# Nanobody substitutions against a DUF1488 protein

A glutamate on a β-strand is the most distinctive residue of this site on a DUF1488 domain-containing protein from Alphaproteobacteria. The site also includes aromatic side chains, arginines and loops with accessible backbone.

Target sequence: MIDFPNHSRSYDQTRRAVRFWGHDSAIEASFFIDEGALMRIQPGVHATESGLLNAFDCNRDLICATAARKYVRGSRGSYDLLAGDF

Starting nanobody: QVQLVETGGGLVQPGGSLRLSCTASGFTFSKSRMHWVRQAPGKGLEWLSGIFPNGNDTFYADSVKGRFTISRDNAKNTLYLQMNSLQPDDTAVYFCAKSNDDPYENGFEYWGQGTQVTVSS

All structures and changes in binding described here are computed predictions, with nothing measured. Numbering is sequential along each chain and follows no antibody scheme.

Initially, target Glu28 forms a salt bridge with binder Arg33 and hydrogen bonds with binder His35 and Ser99. The binder's Trp47, Phe52 and Phe59 cover a patch that includes target Pro5, Asn6, Trp21 and His23. Its third binding loop, CDR3, reaches target Phe32 and the loop around Gly77. Each round makes substitutions in the current lead, beginning with this nanobody, and is compared with that lead.

## Round 1: P103Y, F108Y

With P103Y and F108Y in CDR3, predicted binding is reduced. In the lead, binder Pro103 rests against target Phe32, and binder Phe108 against target Ala26 and Glu28. The variant cannot be placed reliably, so the effects of the added ring and added hydroxyl remain unresolved. The starting design stays.

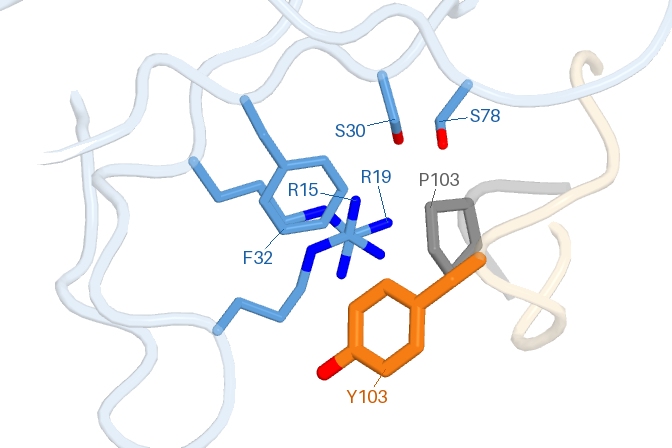
P103Y near target Arg15, Phe32 and Ser78, with the old side chain gray, the new one orange and target residues blue. Dashes in these pictures mark polar contacts in a single prediction; the text counts only contacts that most of the models share.

## Round 2: S99G, D102N, E105K

The CDR3 combination S99G, D102N and E105K scores below the current lead. Glycine removes the hydroxyl available to target Glu28, and lysine puts a positive charge where binder Glu105 grazes target Arg76. Binder Asp102 has no stable partner. Either the lost hydroxyl or the reversed charge could matter, but the variant's position is uncertain.

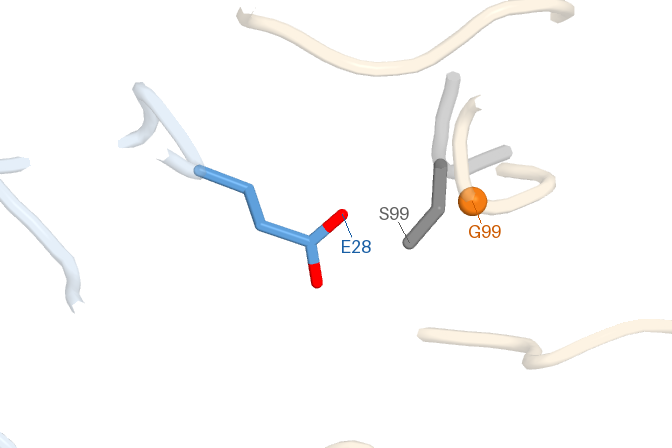
S99G beside target Glu28.

## Round 3: F52N, D102S, P103Y

F52N, D102S and P103Y together improve predicted binding, and the variant becomes the current lead. Binder Tyr103 keeps the contact with target Phe32, extends to Arg15 and Ser78, and hydrogen-bonds to Asp80, while its backbone bonds to Ser78. A ring tipped with a hydroxyl plausibly suits this mixed aromatic and charged surface.

In CDR2, Asn52 gives up the phenylalanine's packing against target Asn6, Ser8 and Trp21. Binder Ser102 only brushes target Arg19 and Ser78. Elsewhere, binder Arg33 no longer sits near the like charge of target Arg19, and binder Tyr104 loses its packing. This round alone cannot assign credit.

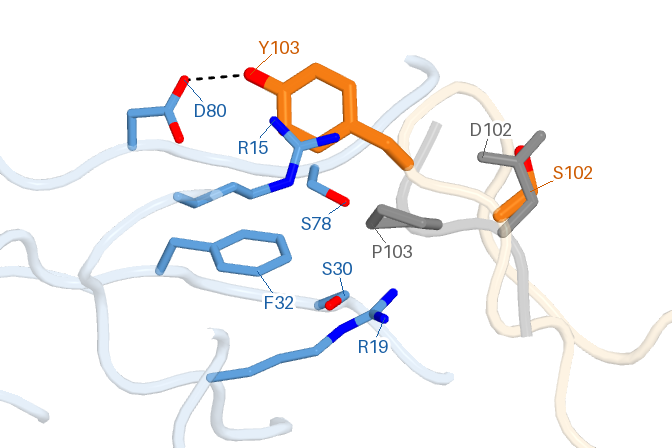
P103Y and D102S among target Arg15, Arg19, Phe32, Ser78 and Asp80.

## Round 4: F59Q, Y104T, N106K

A variant carrying F59Q, Y104T and N106K is predicted to bind far more weakly. In the lead, binder Phe59 covers target Pro5 and Asn6, while binder Tyr104 and Asn106 bond to the target backbone at Gly77 and Ser75, respectively. Disturbing both regions may be too costly, though no dependable structure shows what fails.

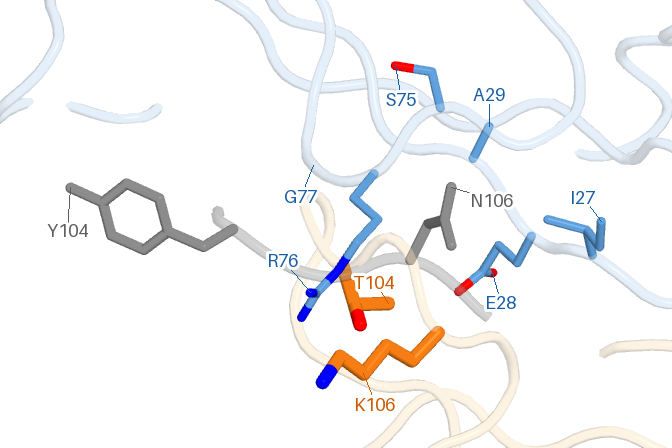
N106K and Y104T, overlaid on the earlier design's pose, near target Ala29, Ser75 and Gly77.

## Round 5: Y103P

The reversal Y103P reduces predicted binding, so tyrosine stays. Proline retains the contact with target Phe32 and the backbone hydrogen bonding to Ser78, but loses the packing against Arg15 and Ser78 and the bond to Asp80. This isolates a benefit of binder Tyr103, probably arising from its reach and its hydroxyl.

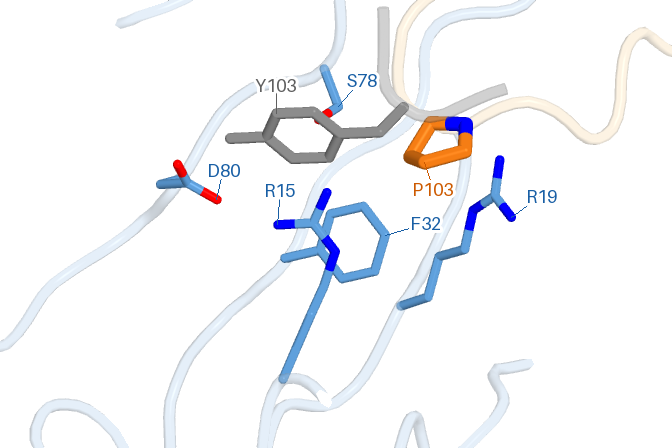
Y103P with target Arg15, Phe32, Ser78 and Asp80.

## Round 6: Y103N, Y104L, N106E

By the model, Y103N, Y104L and N106E make the nanobody less likely to bind. Binder Asn103 only skims the surface that tyrosine occupies, and Leu104 lacks the backbone bond to target Gly77. Binder Glu106 finds different partners in target Ile27 and Gly74, which apparently do not compensate. Binder Arg33 also returns to the vicinity of target Arg19.

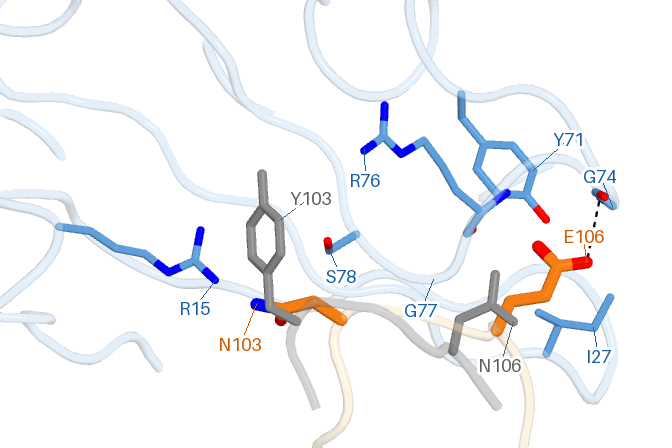
N106E and Y103N near target Arg15, Ile27, Gly74 and Ser78.

## Round 7: F108I

With F108I alone, the nanobody is predicted to bind more tightly, and the substitution is carried forward. The smaller, branched side chain stays against target Glu28 but leaves Ala26. Binder Asp101 now lies against target Arg19, and binder Asn106 exchanges its bond to target Ser75 for one to Ser78.

Less bulk may let CDR3 settle more favorably. The gain comes even though binder Gly107 loses its backbone bond to target Glu28 and binder Asp101 approaches that residue's like charge.

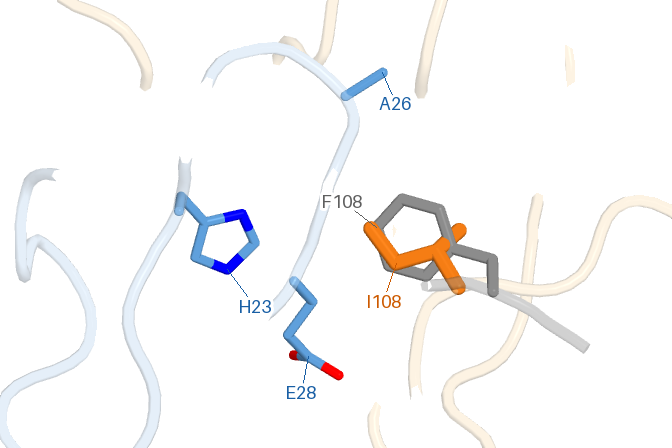
F108I beside target His23, Ala26 and Glu28.

## Round 8: E109A

E109A scores below the current lead. Neither glutamate nor alanine at this CDR3 position holds a lasting contact with the target, yet the backbone bond between binder Tyr104 and target Gly77 disappears. An indirect effect on loop shape is a possible explanation.

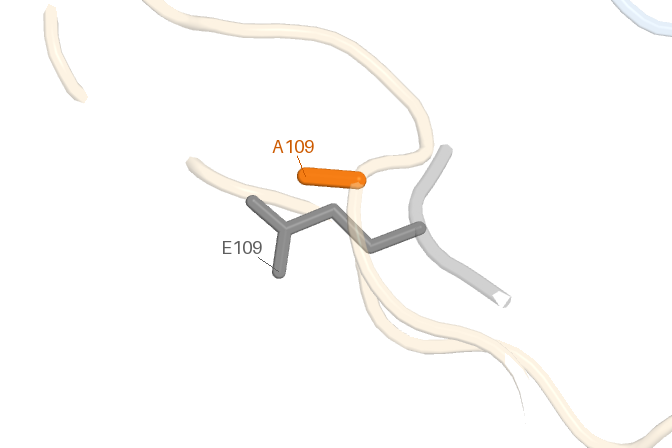
E109A, with no target residue near enough to draw.

## Round 9: N52H, Y104D

Predicted binding is greatly reduced with N52H and Y104D. In the current lead, binder Asn52 hydrogen-bonds to target Asn6 and Ser8. Histidine keeps the Asn6 bond and lies against both residues and Trp21, while binder Asp104 loses the backbone bond to target Gly77.

Binder Asp101 also parts from target Arg19, and binder Tyr103 from target Arg15. The added CDR2 packing thus accompanies a wider loosening of CDR3, which may explain the loss.

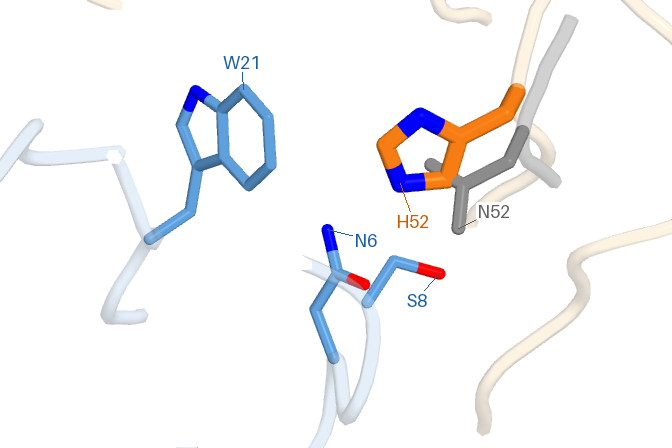
N52H with target Asn6, Ser8 and Trp21.

## Round 10: F59I, S102Y, Y110R

F59I, S102Y and Y110R leave the nanobody much less likely to bind, by the model. They remove the ring over target Pro5 and Asn6, enlarge a residue at the edge of target Arg19, and replace a tyrosine bonded to the backbone of target Ala26. Without a reliable arrangement of the complex, these effects cannot be separated.

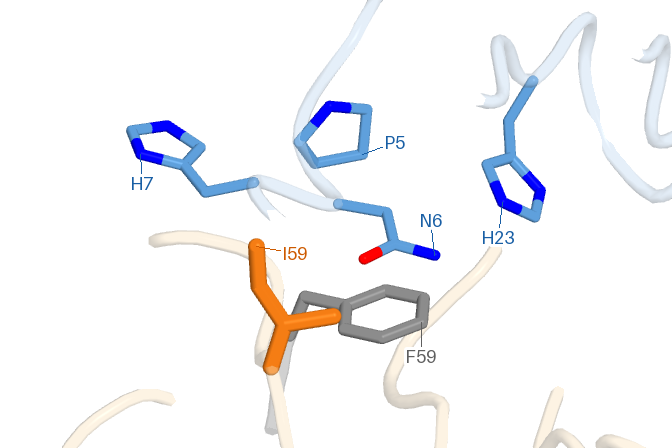
F59I near target Pro5, Asn6 and His23.

## Round 11: F59Y, Y104N

The pair F59Y and Y104N is predicted to weaken binding. Binder Tyr59 preserves the packing against target Pro5 and Asn6 and adds a hydrogen bond to Asn6, but binder Asn104 loses the backbone bond to target Gly77. The leucine and aspartate variants lose it too, suggesting that the Tyr104 side chain helps position its own backbone.

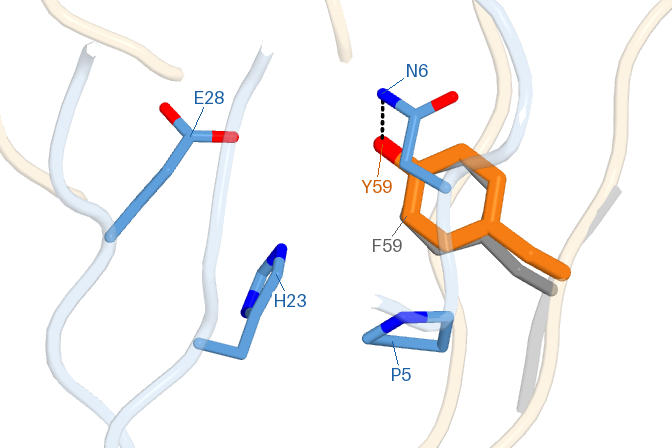
F59Y beside target Pro5, Asn6 and His23.

## Round 12: S99Y, I108H, Y110I

Together, S99Y, I108H and Y110I score far below the current lead. Binder Ser99 and Ile108 both meet target Glu28 in the lead, and binder Tyr110 bonds to target Ala26. Tyrosine may be too large for the serine's place, although the model cannot position the variant with confidence.

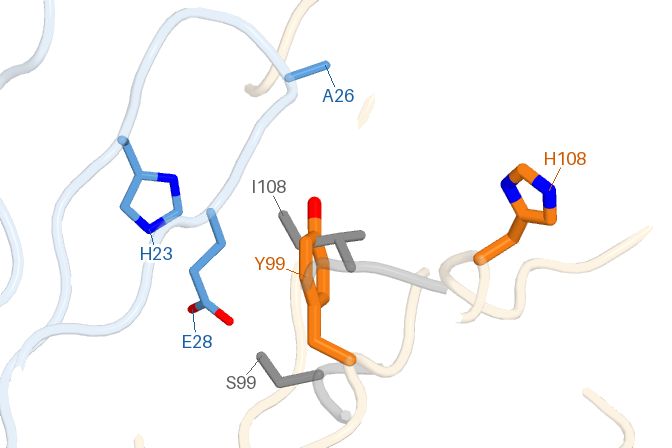
S99Y and I108H, overlaid on the earlier design's pose, with target His23, Ala26 and Glu28.

## Round 13: N56G, T58A

Predicted binding is improved by N56G and T58A, and both enter the current lead. Neither CDR2 position makes a persistent target contact before or after. A backbone hydrogen bond appears elsewhere, between binder Asn106 and target Arg76. Smaller residues might ease the CDR2 conformation, but local contacts do not explain the gain.

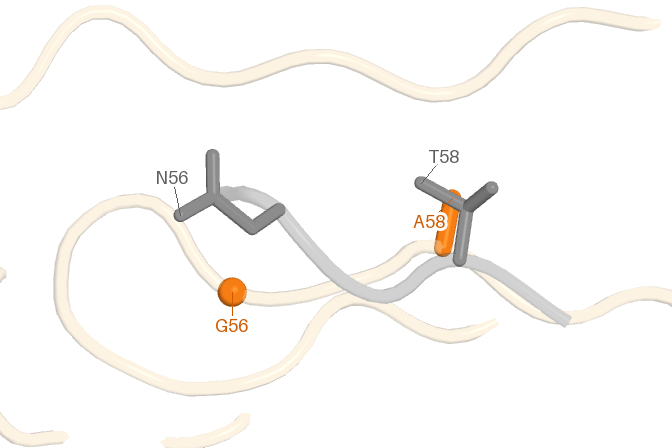
N56G and T58A, with no target residue within drawing range.

## Round 14: R33H, F59N, S99H

With R33H, F59N and S99H, the nanobody is predicted to bind much more weakly, and its placement is unresolved. Histidine is shorter than arginine and mostly neutral, making it a poor replacement in the salt bridge to target Glu28. The serine bonded to that glutamate is also lost, as is the ring covering target Pro5, Asn6 and His23.

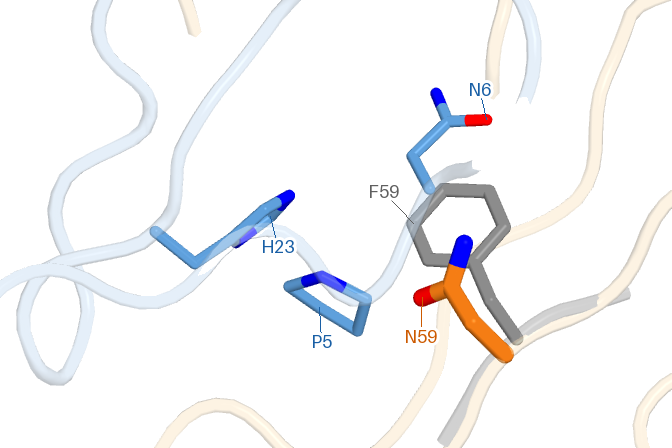
F59N, overlaid on the earlier design's pose, near target Pro5, Asn6 and His23.

## Round 15: R33F, Y103T

R33F with Y103T sharply reduces predicted binding. Phenylalanine could in principle lie against target Trp21 as arginine does, but offers no charge to Glu28. Threonine lacks the length to span target Phe32 and Asp80. Both explanations rest on chemistry, since no trustworthy complex emerges.

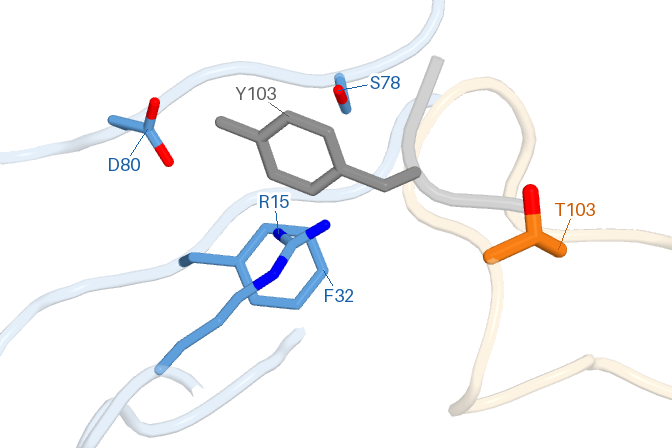
Y103T with target Arg15, Phe32, Ser78 and Asp80.

## Round 16: R33D, F59H

The R33D and F59H variant scores far below the current lead and has no well-defined placement. Aspartate turns the positive partner of target Glu28 into a negative one, which is expected to repel it. Histidine also offers a more polar ring to target Pro5 and His23.

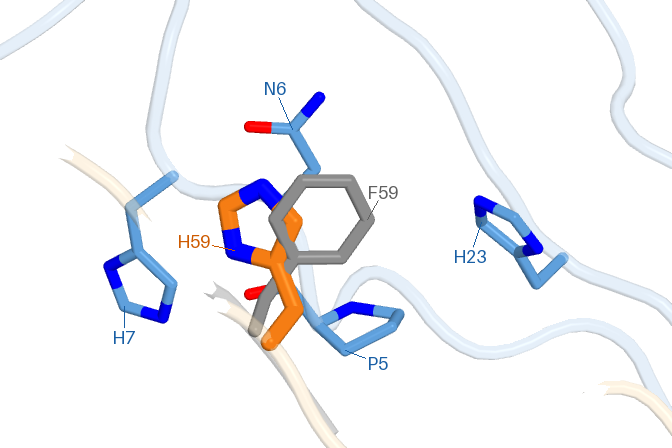
F59H, overlaid on the earlier design's pose, beside target Pro5, Asn6 and His23.

## Round 17: Y103T, N106E, Y110R

Y103T, N106E and Y110R make binding far less likely, by the model. Binder Thr103 retains only a backbone hydrogen bond to target Ser78. Binder Glu106 loses the bonds to target Arg76 and Ser78, and binder Arg110 finds no stable partner. The lead's links from binder Asp101 to target Trp21 and from binder Glu105 to target Arg76 also vanish, suggesting that CDR3 contacts depend on one another.

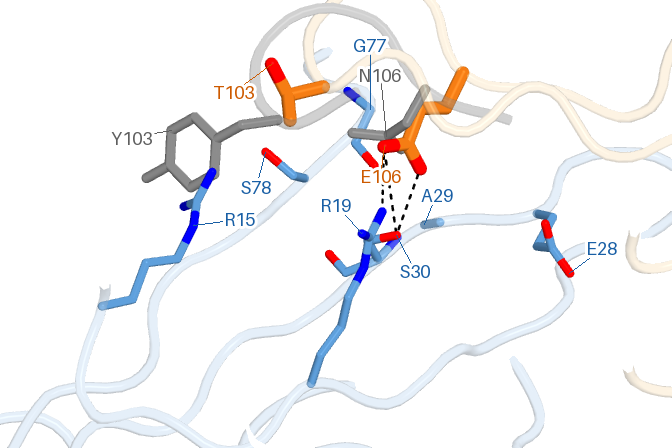
Y103T and N106E among target Arg15, Arg19, Glu28 and Ser78.

## Round 18: H35D

H35D by itself greatly reduces predicted binding. This CDR1 histidine hydrogen-bonds to target Glu28, whereas a charged aspartate cannot donate that bond and would probably repel the glutamate. The loss belongs to this single substitution, although the variant's geometry is uncertain.

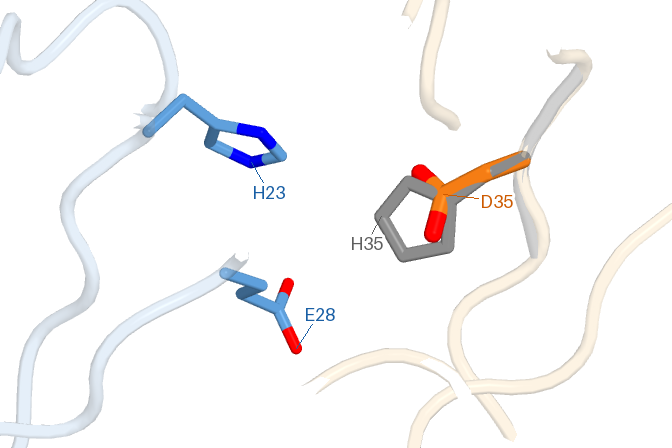
H35D, overlaid on the earlier design's pose, with target His23 and Glu28.

## Round 19: R33Y, I108W

Much weaker binding is predicted for R33Y with I108W. Tyrosine cannot preserve the salt bridge to target Glu28, and tryptophan adds bulk beside that residue, where isoleucine already scores above phenylalanine. Lost charge and crowding are both plausible, but the model settles on no clear complex.

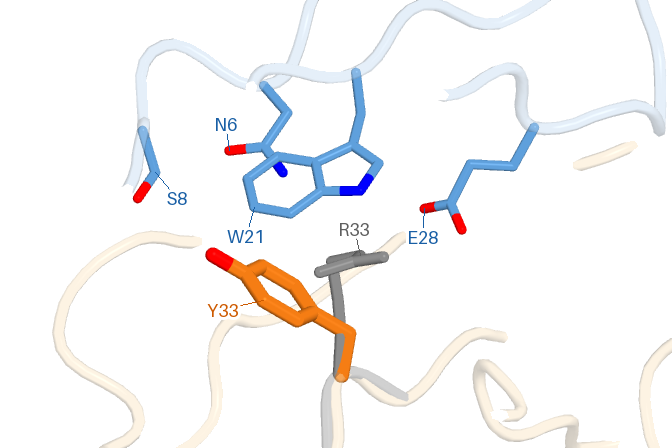
R33Y, overlaid on the earlier design's pose, near target Trp21 and Glu28.

## The final design and what the target favors

The best design is the lead from round 13, carrying F52N, N56G, T58A, D102S, P103Y and F108I. It is predicted to bind far more tightly than the starting nanobody, and its interface is modelled with confidence.

Final sequence: QVQLVETGGGLVQPGGSLRLSCTASGFTFSKSRMHWVRQAPGKGLEWLSGINPNGGDAFYADSVKGRFTISRDNAKNTLYLQMNSLQPDDTAVYFCAKSNDSYYENGIEYWGQGTQVTVSS

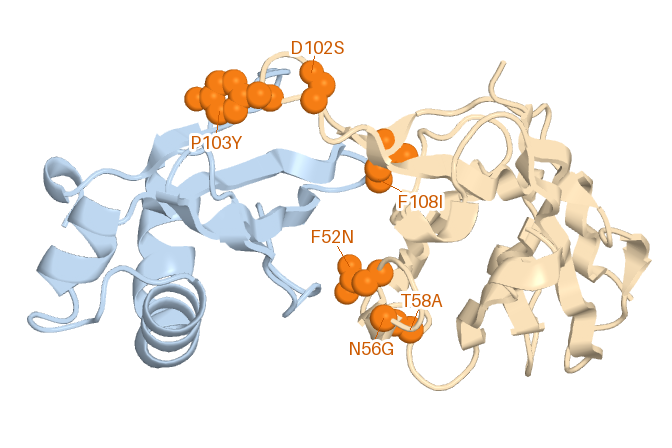
The final complex, with the target pale blue, the binder pale orange and side chains that differ from the start as orange spheres.

The predictions favor a binder that meets target Glu28 with positive charge and hydrogen-bond donors, supplied by Arg33, His35 and Ser99, with the moderately sized Ile108 alongside. They also favor binder Tyr103 across target Arg15, Phe32, Ser78 and Asp80. Single substitutions support the choices at positions 35, 103 and 108, while the evidence for 33 and 99 comes from combinations.

The favored design keeps aromatic Trp47 and Phe59 over target Pro5 and His23, and polar Asn52 at target Asn6. Its Tyr104 and Asn106 hydrogen-bond to the target loop from Arg76 to Ser78, while its acidic Asp101 and Glu105 pair with target Arg19 and Arg76.

The predictions disfavor aspartate at binder position 35, and combinations that replace Arg33 or Tyr104 or put large rings at 99 and 108. Positions without direct contacts also count: the model prefers retaining Glu109 and pairing Gly56 with Ala58.